The target is a bacterial protein of the MerR helix-turn-helix regulatory family, possibly a single domain of it. Its binding site spans strands, loops and helices, and mixes many arginines and lysines with exposed nonpolar side chains.

Target sequence: MGRRHPDYRRIKLHRTYTIAELVGQFDVHANTIRKWRREGLETVDDRRPALFHGSTVRAFLTGRRESAKKPTGPGRIYCLPCREPKTPAGGMVDYRPETATGGKLEGLCPDCSRLIVRYVSRAQLPTITAGLDVQFTHA

Starting minibinder, 90 residues: NDNDLLESYIEVDEENGYADLFASKEYSAAFLDFALKEFAKQAKQNGLDIEVKYVSDDDYYVKYRTANEEDAEDFEDFIDNTYPDWLEYQ

Here is the predicted structure of the unmutated complex.
């Protein structure tokens, strides 16, 4: 039988869960639950064993998902090595057209100095690059 | 009634030493194909030793395999941060 996807919507809001019960509920490793704790998943209190309210778990996972799907926002480009959006070094980007209606922005991460790239439509270009120094690069 | 939003998830196979990302088909097949190729290109350009292998798909998910959970999370994060831009770019 194939594994079902994790469905945090089936967590019972008025129940408490142990780490082991969350592992079973979502079919994830216990280290994933410990990672969620580091990311802000709160326990019911400071006592042992660690207990999690179902409403808290659902709110945390809902919020985590919605945050992950938010647009990067203007003036920033996701840096793959740093795993977060960055303002390009020096506020500078090159724009390279790839189609009649869009292309890509290229810049450098201010922290790791690696190449960062963001695909943009021509229509969104002024909004996305507000506050940046944009150099148009043509073939 | 509830929205039928299909969430991506990761399974870790500790015994065999890999992780699988089940990427939701809510992203569309076209985007997931783009994301796989673009991630590989950017990982190589940045000297990251991350390989993401297409494994299979079904009605709801495309399955990708990586060497570990961290690599699967990196690809999932890339997908989530790239998809809104890809929609506008189309």
């Amino acid at each position: 039988m194939g594994r079902r996807h994790p469905d945090y919507r089936r967590i019972k809001l008025h129940r408490t869960y142990t780490i082991a019960e969350l592992v079973g509920q979502f079919d994830v490793h216990a280290n994933t639950i410990r990672k969620w704790r580091r990311e802000g998943l709160e326990t019911v209190d400071d006592r042992r064993p660690a207990l999690f309210h179902g409403s808290t778990v659902r709110a945390f996972l809902t919020g985590r998902r919605e945050s992950a799907k938010k647009p990067t926002g203007p003036g920033r480009i996701y840096c793959l090595p740093c795993r977060e959006p960055k303002t390009p070094a020096g506020g500078m980007v090159d724009y390279r057209p790839e189609t009649a209606t869009g292309g890509k922005l290229e810049g450098l991460c201010p922290d790791c100095s690696r190449l960062i790239v963001r695909y943009v439509s021509r229509a969104q270009l002024p909004t996305i690059t507000a506050g940046l120094d944009v150099q148009f690069t043509h073939a | 009634n509830d929205n039928d939003l299909l969430e991506s998830y990761i399974e870790v196979d500790e015994e065999n030493g890999y992780a699988d990302l089940f990427a939701s088909k809510e992203y569309s097949a076209a985007f997931l194909d783009f994301a796989l190729k673009e991630f590989a290109k950017q990982a190589k350009q940045n000297g990251l030793d991350i390989e993401v292998k297409y494994v299979s798909d079904d009605d709801y998910y495309v399955k990708y395999r990586t060497a570990n959970e961290e690599d699967a999370e990196d690809f999932e994060d890339f997908i989530d941060n790239t998809y809104p831009d890809w929609l506008e770019y189309q």

All structures and changes in binding described here are computed, not measured. Each trial mutates the best design so far.

Trial 1 changes D to N at position 74 and E to D at position 88, both in the binder's second helix. D74 forms a salt bridge with target R83, while E88 grazes target S121 and Q124. The pair is predicted to make a better binder and is carried forward. In a shifted pose, N74 stays against R83 and hydrogen bonds to the backbone of target L80, and the shorter D88 hydrogen bonds to S121. Either mutation could be responsible.

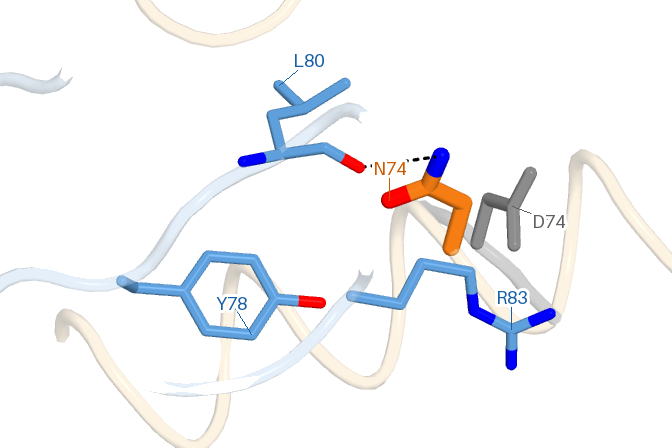
D to N at position 74, with the old side chain gray, the new one orange, and target Y78, L80 and R83 blue. The close-ups each come from a single predicted structure, whose polar contacts are dashed; the text follows the consensus of the predictions, so the two can differ.

Trial 2 changes F to M at position 34, where the first helix rests on target Y119. The variant is expected to bind less strongly. Methionine finds no lasting contact, suggesting that a flexible chain cannot replace a flat ring against this tyrosine.

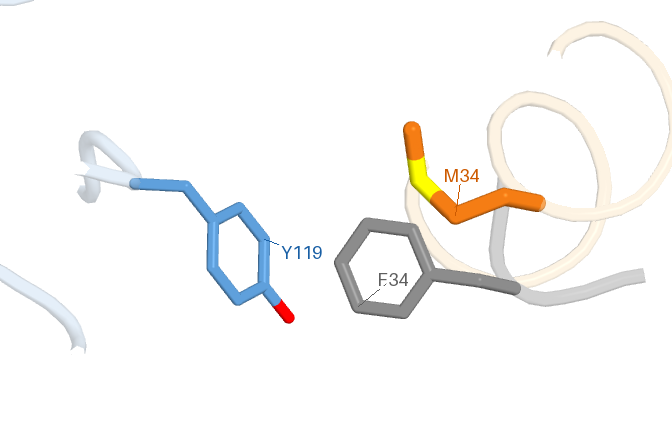
F to M at position 34, with target Y119.

Trial 3 combines E to K at position 7 with F to N at position 39. Loop residue E7 pairs with target R65, and F39 in the first helix touches target L80. The prediction is that binding weakens. K7 loses the salt bridge, while N39 still meets L80. Reversing a charge near arginine and setting an amide against leucine could each be costly.

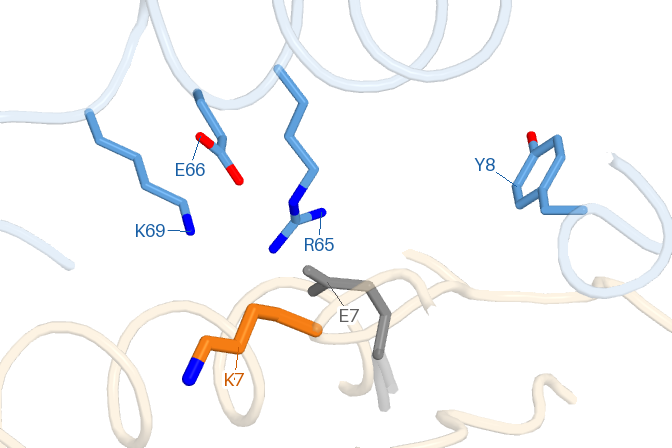
E to K at position 7, with target Y8, R65, E66 and K69.

Trial 4 changes D to L at position 13, a first-strand residue that only brushes target M1. Predicted binding deteriorates sharply. Leucine has no stable partner, the pose moves, and binder E7 and N46 lose bonds to target R65 and R114, respectively. The contacts of position 13 itself do not explain so large a loss.

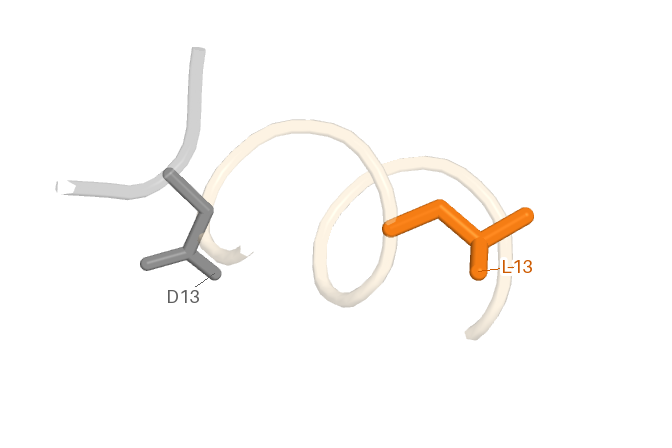
D to L at position 13, with the old binder overlaid on the new pose.

Trial 5 changes I to V at position 10, on the same strand, in marginal contact with target G2, R3 and R4. Modelled recognition of the target is about equal to that of the best design so far. Valine gives up these contacts, which probably contribute little.

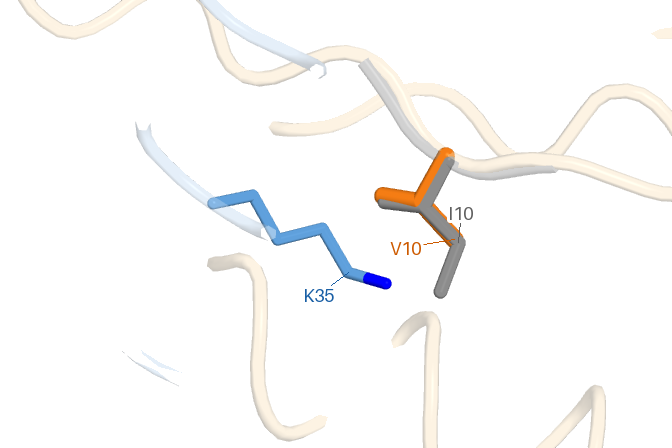
I to V at position 10, overlaid in the new pose, with target K35.

Trial 6 changes D to E at position 88, restoring the starting residue where aspartate meets target S121 and Q124. The binder is predicted to be on par with the best design so far, so D88 stays. Glutamate keeps Q124 but loses the S121 hydrogen bond. Since this variant differs from the start only by N74, that residue likely accounts for the gain in trial 1.

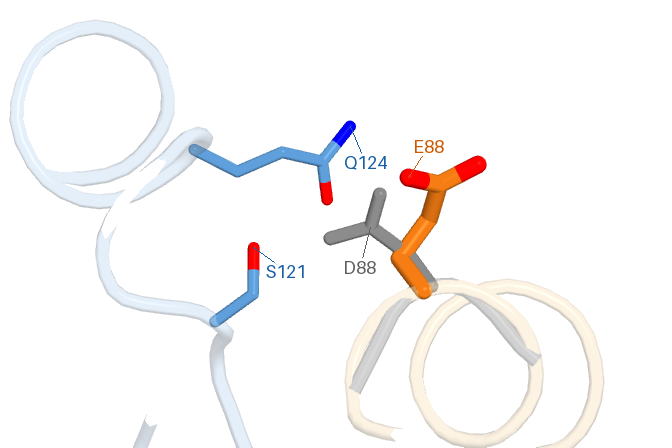
D to E at position 88, overlaid in the new pose, with target S121 and Q124.

Trial 7 makes two mutations in the first helix, F to V at position 39 and N to Y at position 46. F39 touches target L80, while N46 lies against target P81 and forms hydrogen bonds with R114 and the L115 backbone. The variant is expected to bind far less strongly. No reliable pose emerges, so new contacts cannot be assigned. Valine may be too small, tyrosine too bulky, or both.

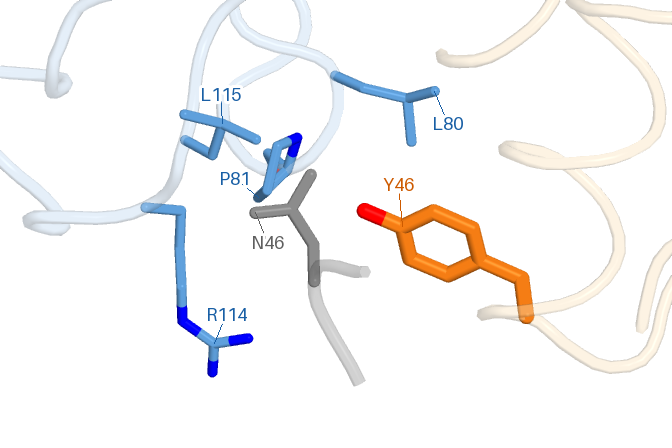
N to Y at position 46, overlaid on the earlier pose, with target L80, P81, R114 and L115.

Trial 8 changes E to I at position 11 and Y to T at position 89. Strand residue E11 pairs with target R3, and Y89, ending the second helix, covers target G102, G103, Y119 and V120. The computation points to weaker binding. I11 loses the salt bridge. T89 keeps Y119 and V120 and adds target T101 and S121, but leaves the glycines, whose exposed backbone probably suits a broad ring. Either loss may matter.

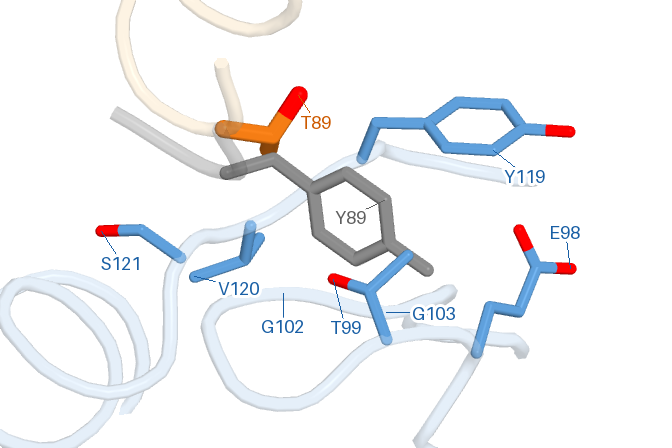
Y to T at position 89, with target residues including G102, G103, Y119 and V120.

Trial 9 changes N to F at position 81 in the second helix, where asparagine hydrogen bonds to target T72 and touches target Y78. Predicted binding improves, and F81 is carried forward with N74 and D88. The ring lies against target K70, Y78 and P85, and this wider nonpolar contact apparently outweighs the lost hydrogen bond. As the pose adjusts, binder E7 switches its salt bridge from target R65 to R64.

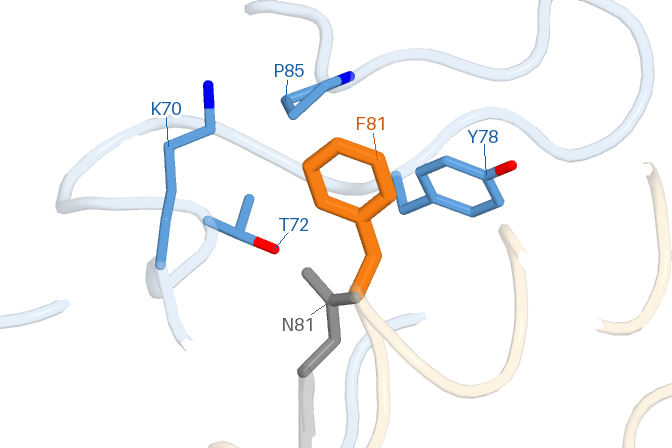
N to F at position 81, with target K70, T72, Y78 and P85.

Trial 10 changes E to L at position 7, which now touches target P6 and pairs with R64. Modelled recognition is poorer than in the best design so far. Leucine reaches R64 but cannot complement its charge, and binder D88 loses a hydrogen bond to the target S121 backbone. Position 7 seems to need the negative charge.

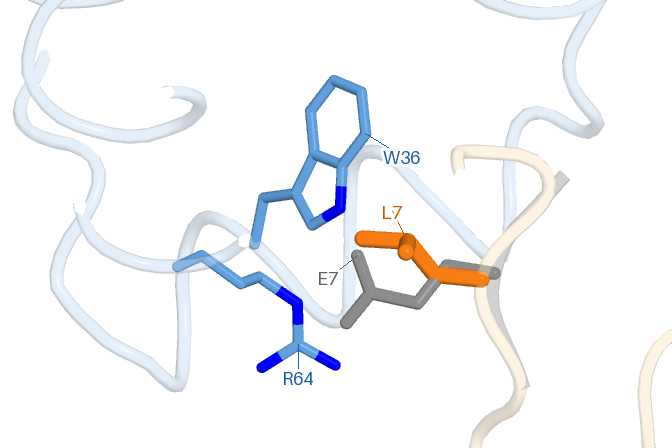
E to L at position 7, overlaid in the new pose, with target W36 and R64.

Trial 11 combines D to G at position 4 with N to S at position 46. Loop residue D4 makes a backbone hydrogen bond to target H5, and N46 engages target P81, R114 and L115. The predicted binding matches that of the best design so far. G4 lets go of H5, and S46 retains P81 and R114 without L115. Neither lost bond appears essential.

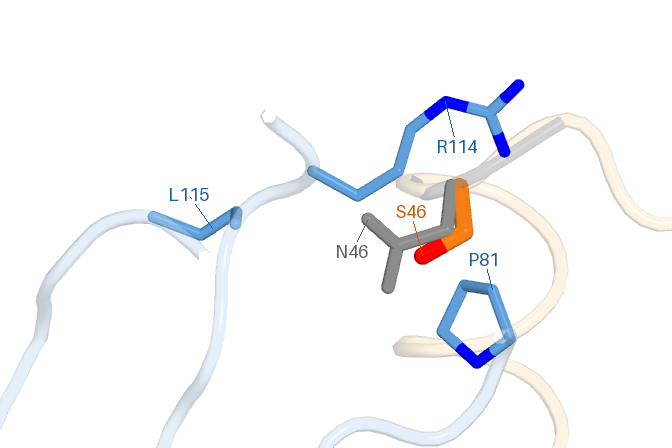
N to S at position 46, overlaid in the new pose, with target P81, R114 and L115.

Trial 12 changes E to Y at position 11 and Y to L at position 60. E11 has no regular partner in the current pose, while loop residue Y60 rests on target G2. The variant is expected to bind less strongly. Y11 reaches target G2 and H29, but L60 disengages and binder F78 leaves target L80. The new contacts may not repay those lost.

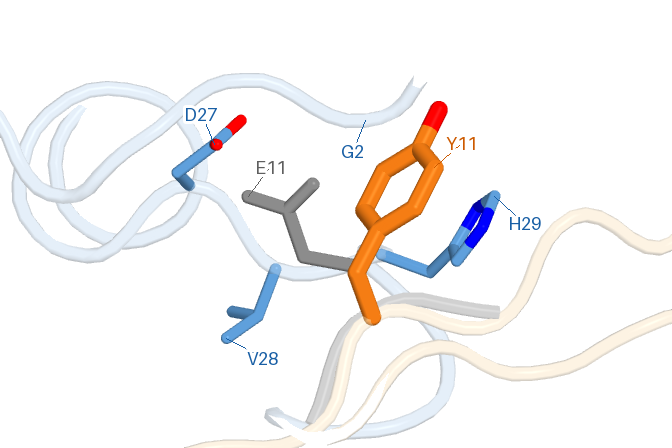
E to Y at position 11, overlaid in the new pose, with target G2, D27, V28 and H29.

Trial 13 changes E to A at position 7, beside target P6 and R64, and Y to F at position 60, beside target G2. The pair is predicted to weaken binding. Neither new residue holds a contact. The missing salt bridge is a plausible cause, as in trial 10, though removing the tyrosine hydroxyl may contribute.

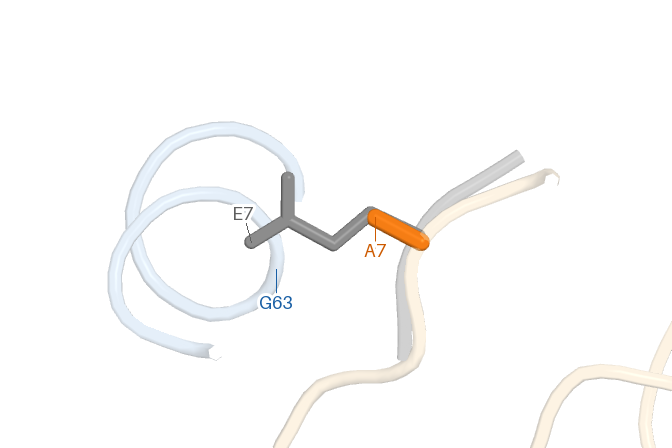
E to A at position 7, overlaid in the new pose, with target G63.

Trial 14 changes L to I at position 48 and D to T at position 88. Loop residue L48 sits against target L80 and P81, and D88 hydrogen bonds to target S121. Computed binding declines. I48 keeps both neighbors, whereas T88 only skims S121 and Q124. The lost hydrogen bonds may matter, but glutamate was tolerated at 88 earlier, so isoleucine's different branching is also suspect.

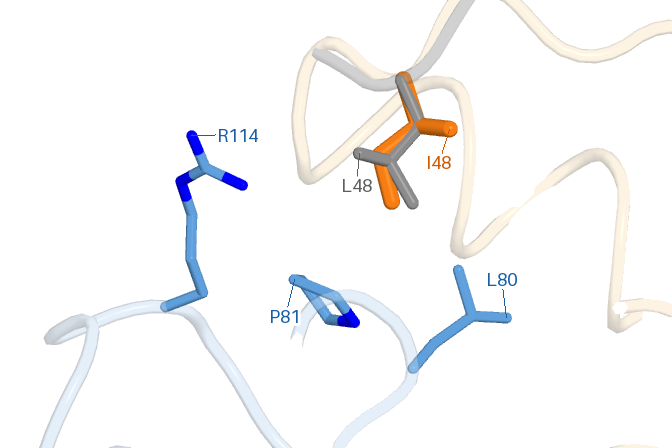
L to I at position 48, overlaid in the new pose, with target L80, P81 and R114.

Trial 15 changes E to Q at position 73, a second-helix residue just within reach of target R83. Modelled recognition is essentially unchanged. Glutamine remains peripheral, and binder E70 forms a salt bridge with R83, so the charge at 73 seems dispensable.

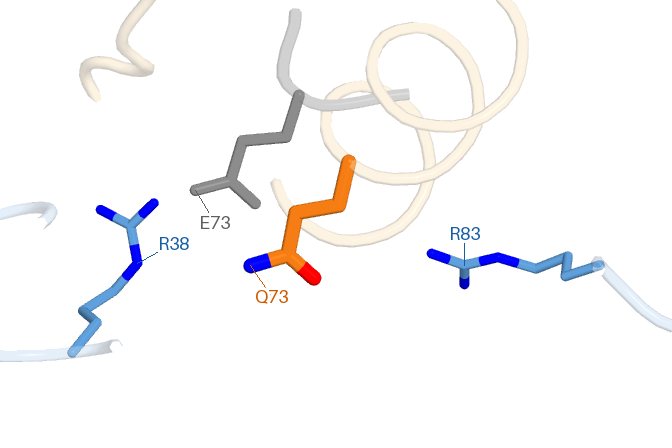
E to Q at position 73, with target R38 and R83.

Trial 16 changes D to T at position 4 and A to S at position 43. D4 bonds through its backbone to target H5, and A43 in the first helix lightly touches target L80. The binder is predicted to equal the best design so far. Both new residues make only glancing contact with those partners, again suggesting that the H5 bond adds little.

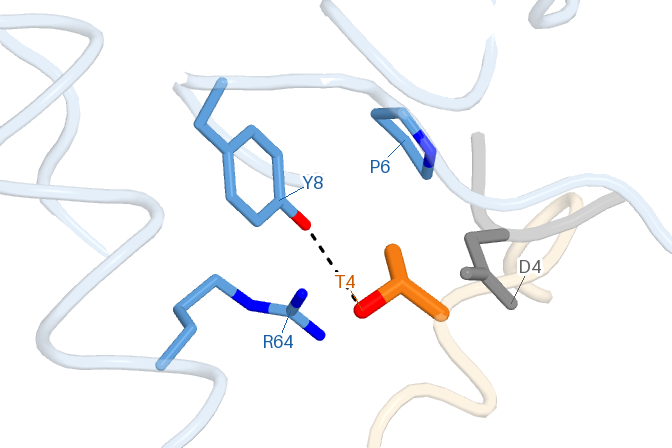
D to T at position 4, overlaid in the new pose, with target P6, Y8 and R64.

Trial 17 changes F to E at position 39, against target L80, and D to E at position 85, where the second helix pairs with target R118. The variant is expected to bind much less strongly. E85 preserves the salt bridge and adds a hydrogen bond to target T72, but E39 loses L80. A charge facing leucine is the likelier cause, although neither mutation is tested alone.

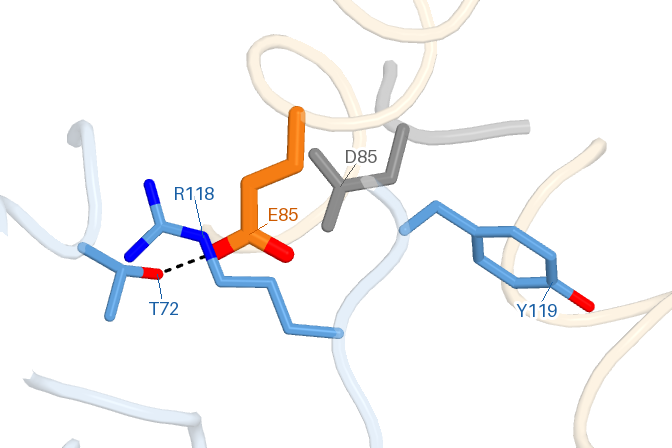
D to E at position 85, with target T72, R118 and Y119.

Trial 18 changes L to F at position 6, a loop residue that grazes target R3, R4 and H5. The prediction is that binding stays about the same. The ring finds no consistent partner, so its extra bulk presumably goes unused.

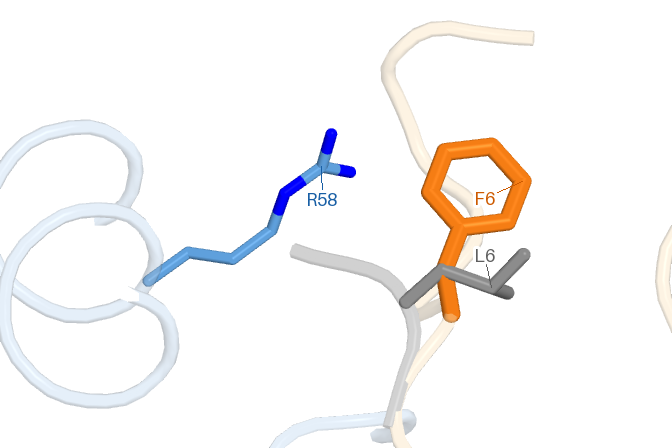
L to F at position 6, overlaid in the new pose, with target R58.

The best design overall comes from trial 9. It carries N74, F81 and D88, has a confidently modelled interface, and is predicted to bind far better than the start.

Final sequence: NDNDLLESYIEVDEENGYADLFASKEYSAAFLDFALKEFAKQAKQNGLDIEVKYVSDDDYYVKYRTANEEDAENFEDFIDFTYPDWLDYQ

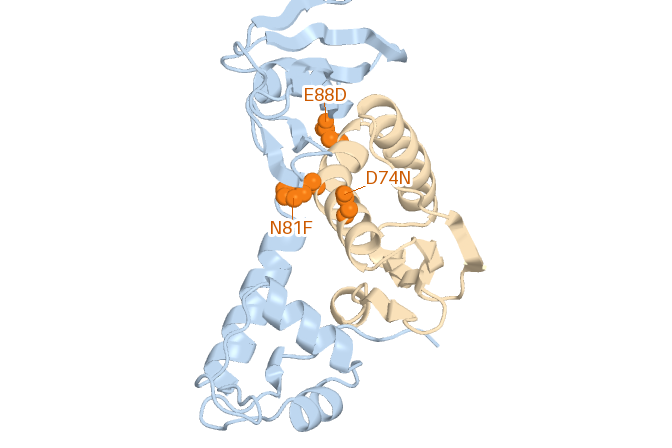
The final complex, with the target pale blue, the binder pale orange, and side chains that differ from the start as orange spheres.

The predictions favor a binder whose two helices cover the target's nonpolar patches with large side chains. Single mutations support aromatic rings at position 34, against target Y119, and position 81, against target K70, Y78 and P85. Paired mutations suggest, less directly, keeping F39 and L48 on target L80, and Y89 over target G102 and G103.

Around these patches, the predictions favor an acid at binder position 7 for target R64, and neutral asparagine over aspartate at 74, even beside target R83. Binder D77 and D85 supply further modelled salt bridges, to target R83 and R118. A small polar residue fits position 46, and either acid appears to serve at 88. The changes to avoid are removing the charge at 7, placing leucine at 13 and, judging from paired mutations, putting a small or polar residue at 39 or a bulky one at 46.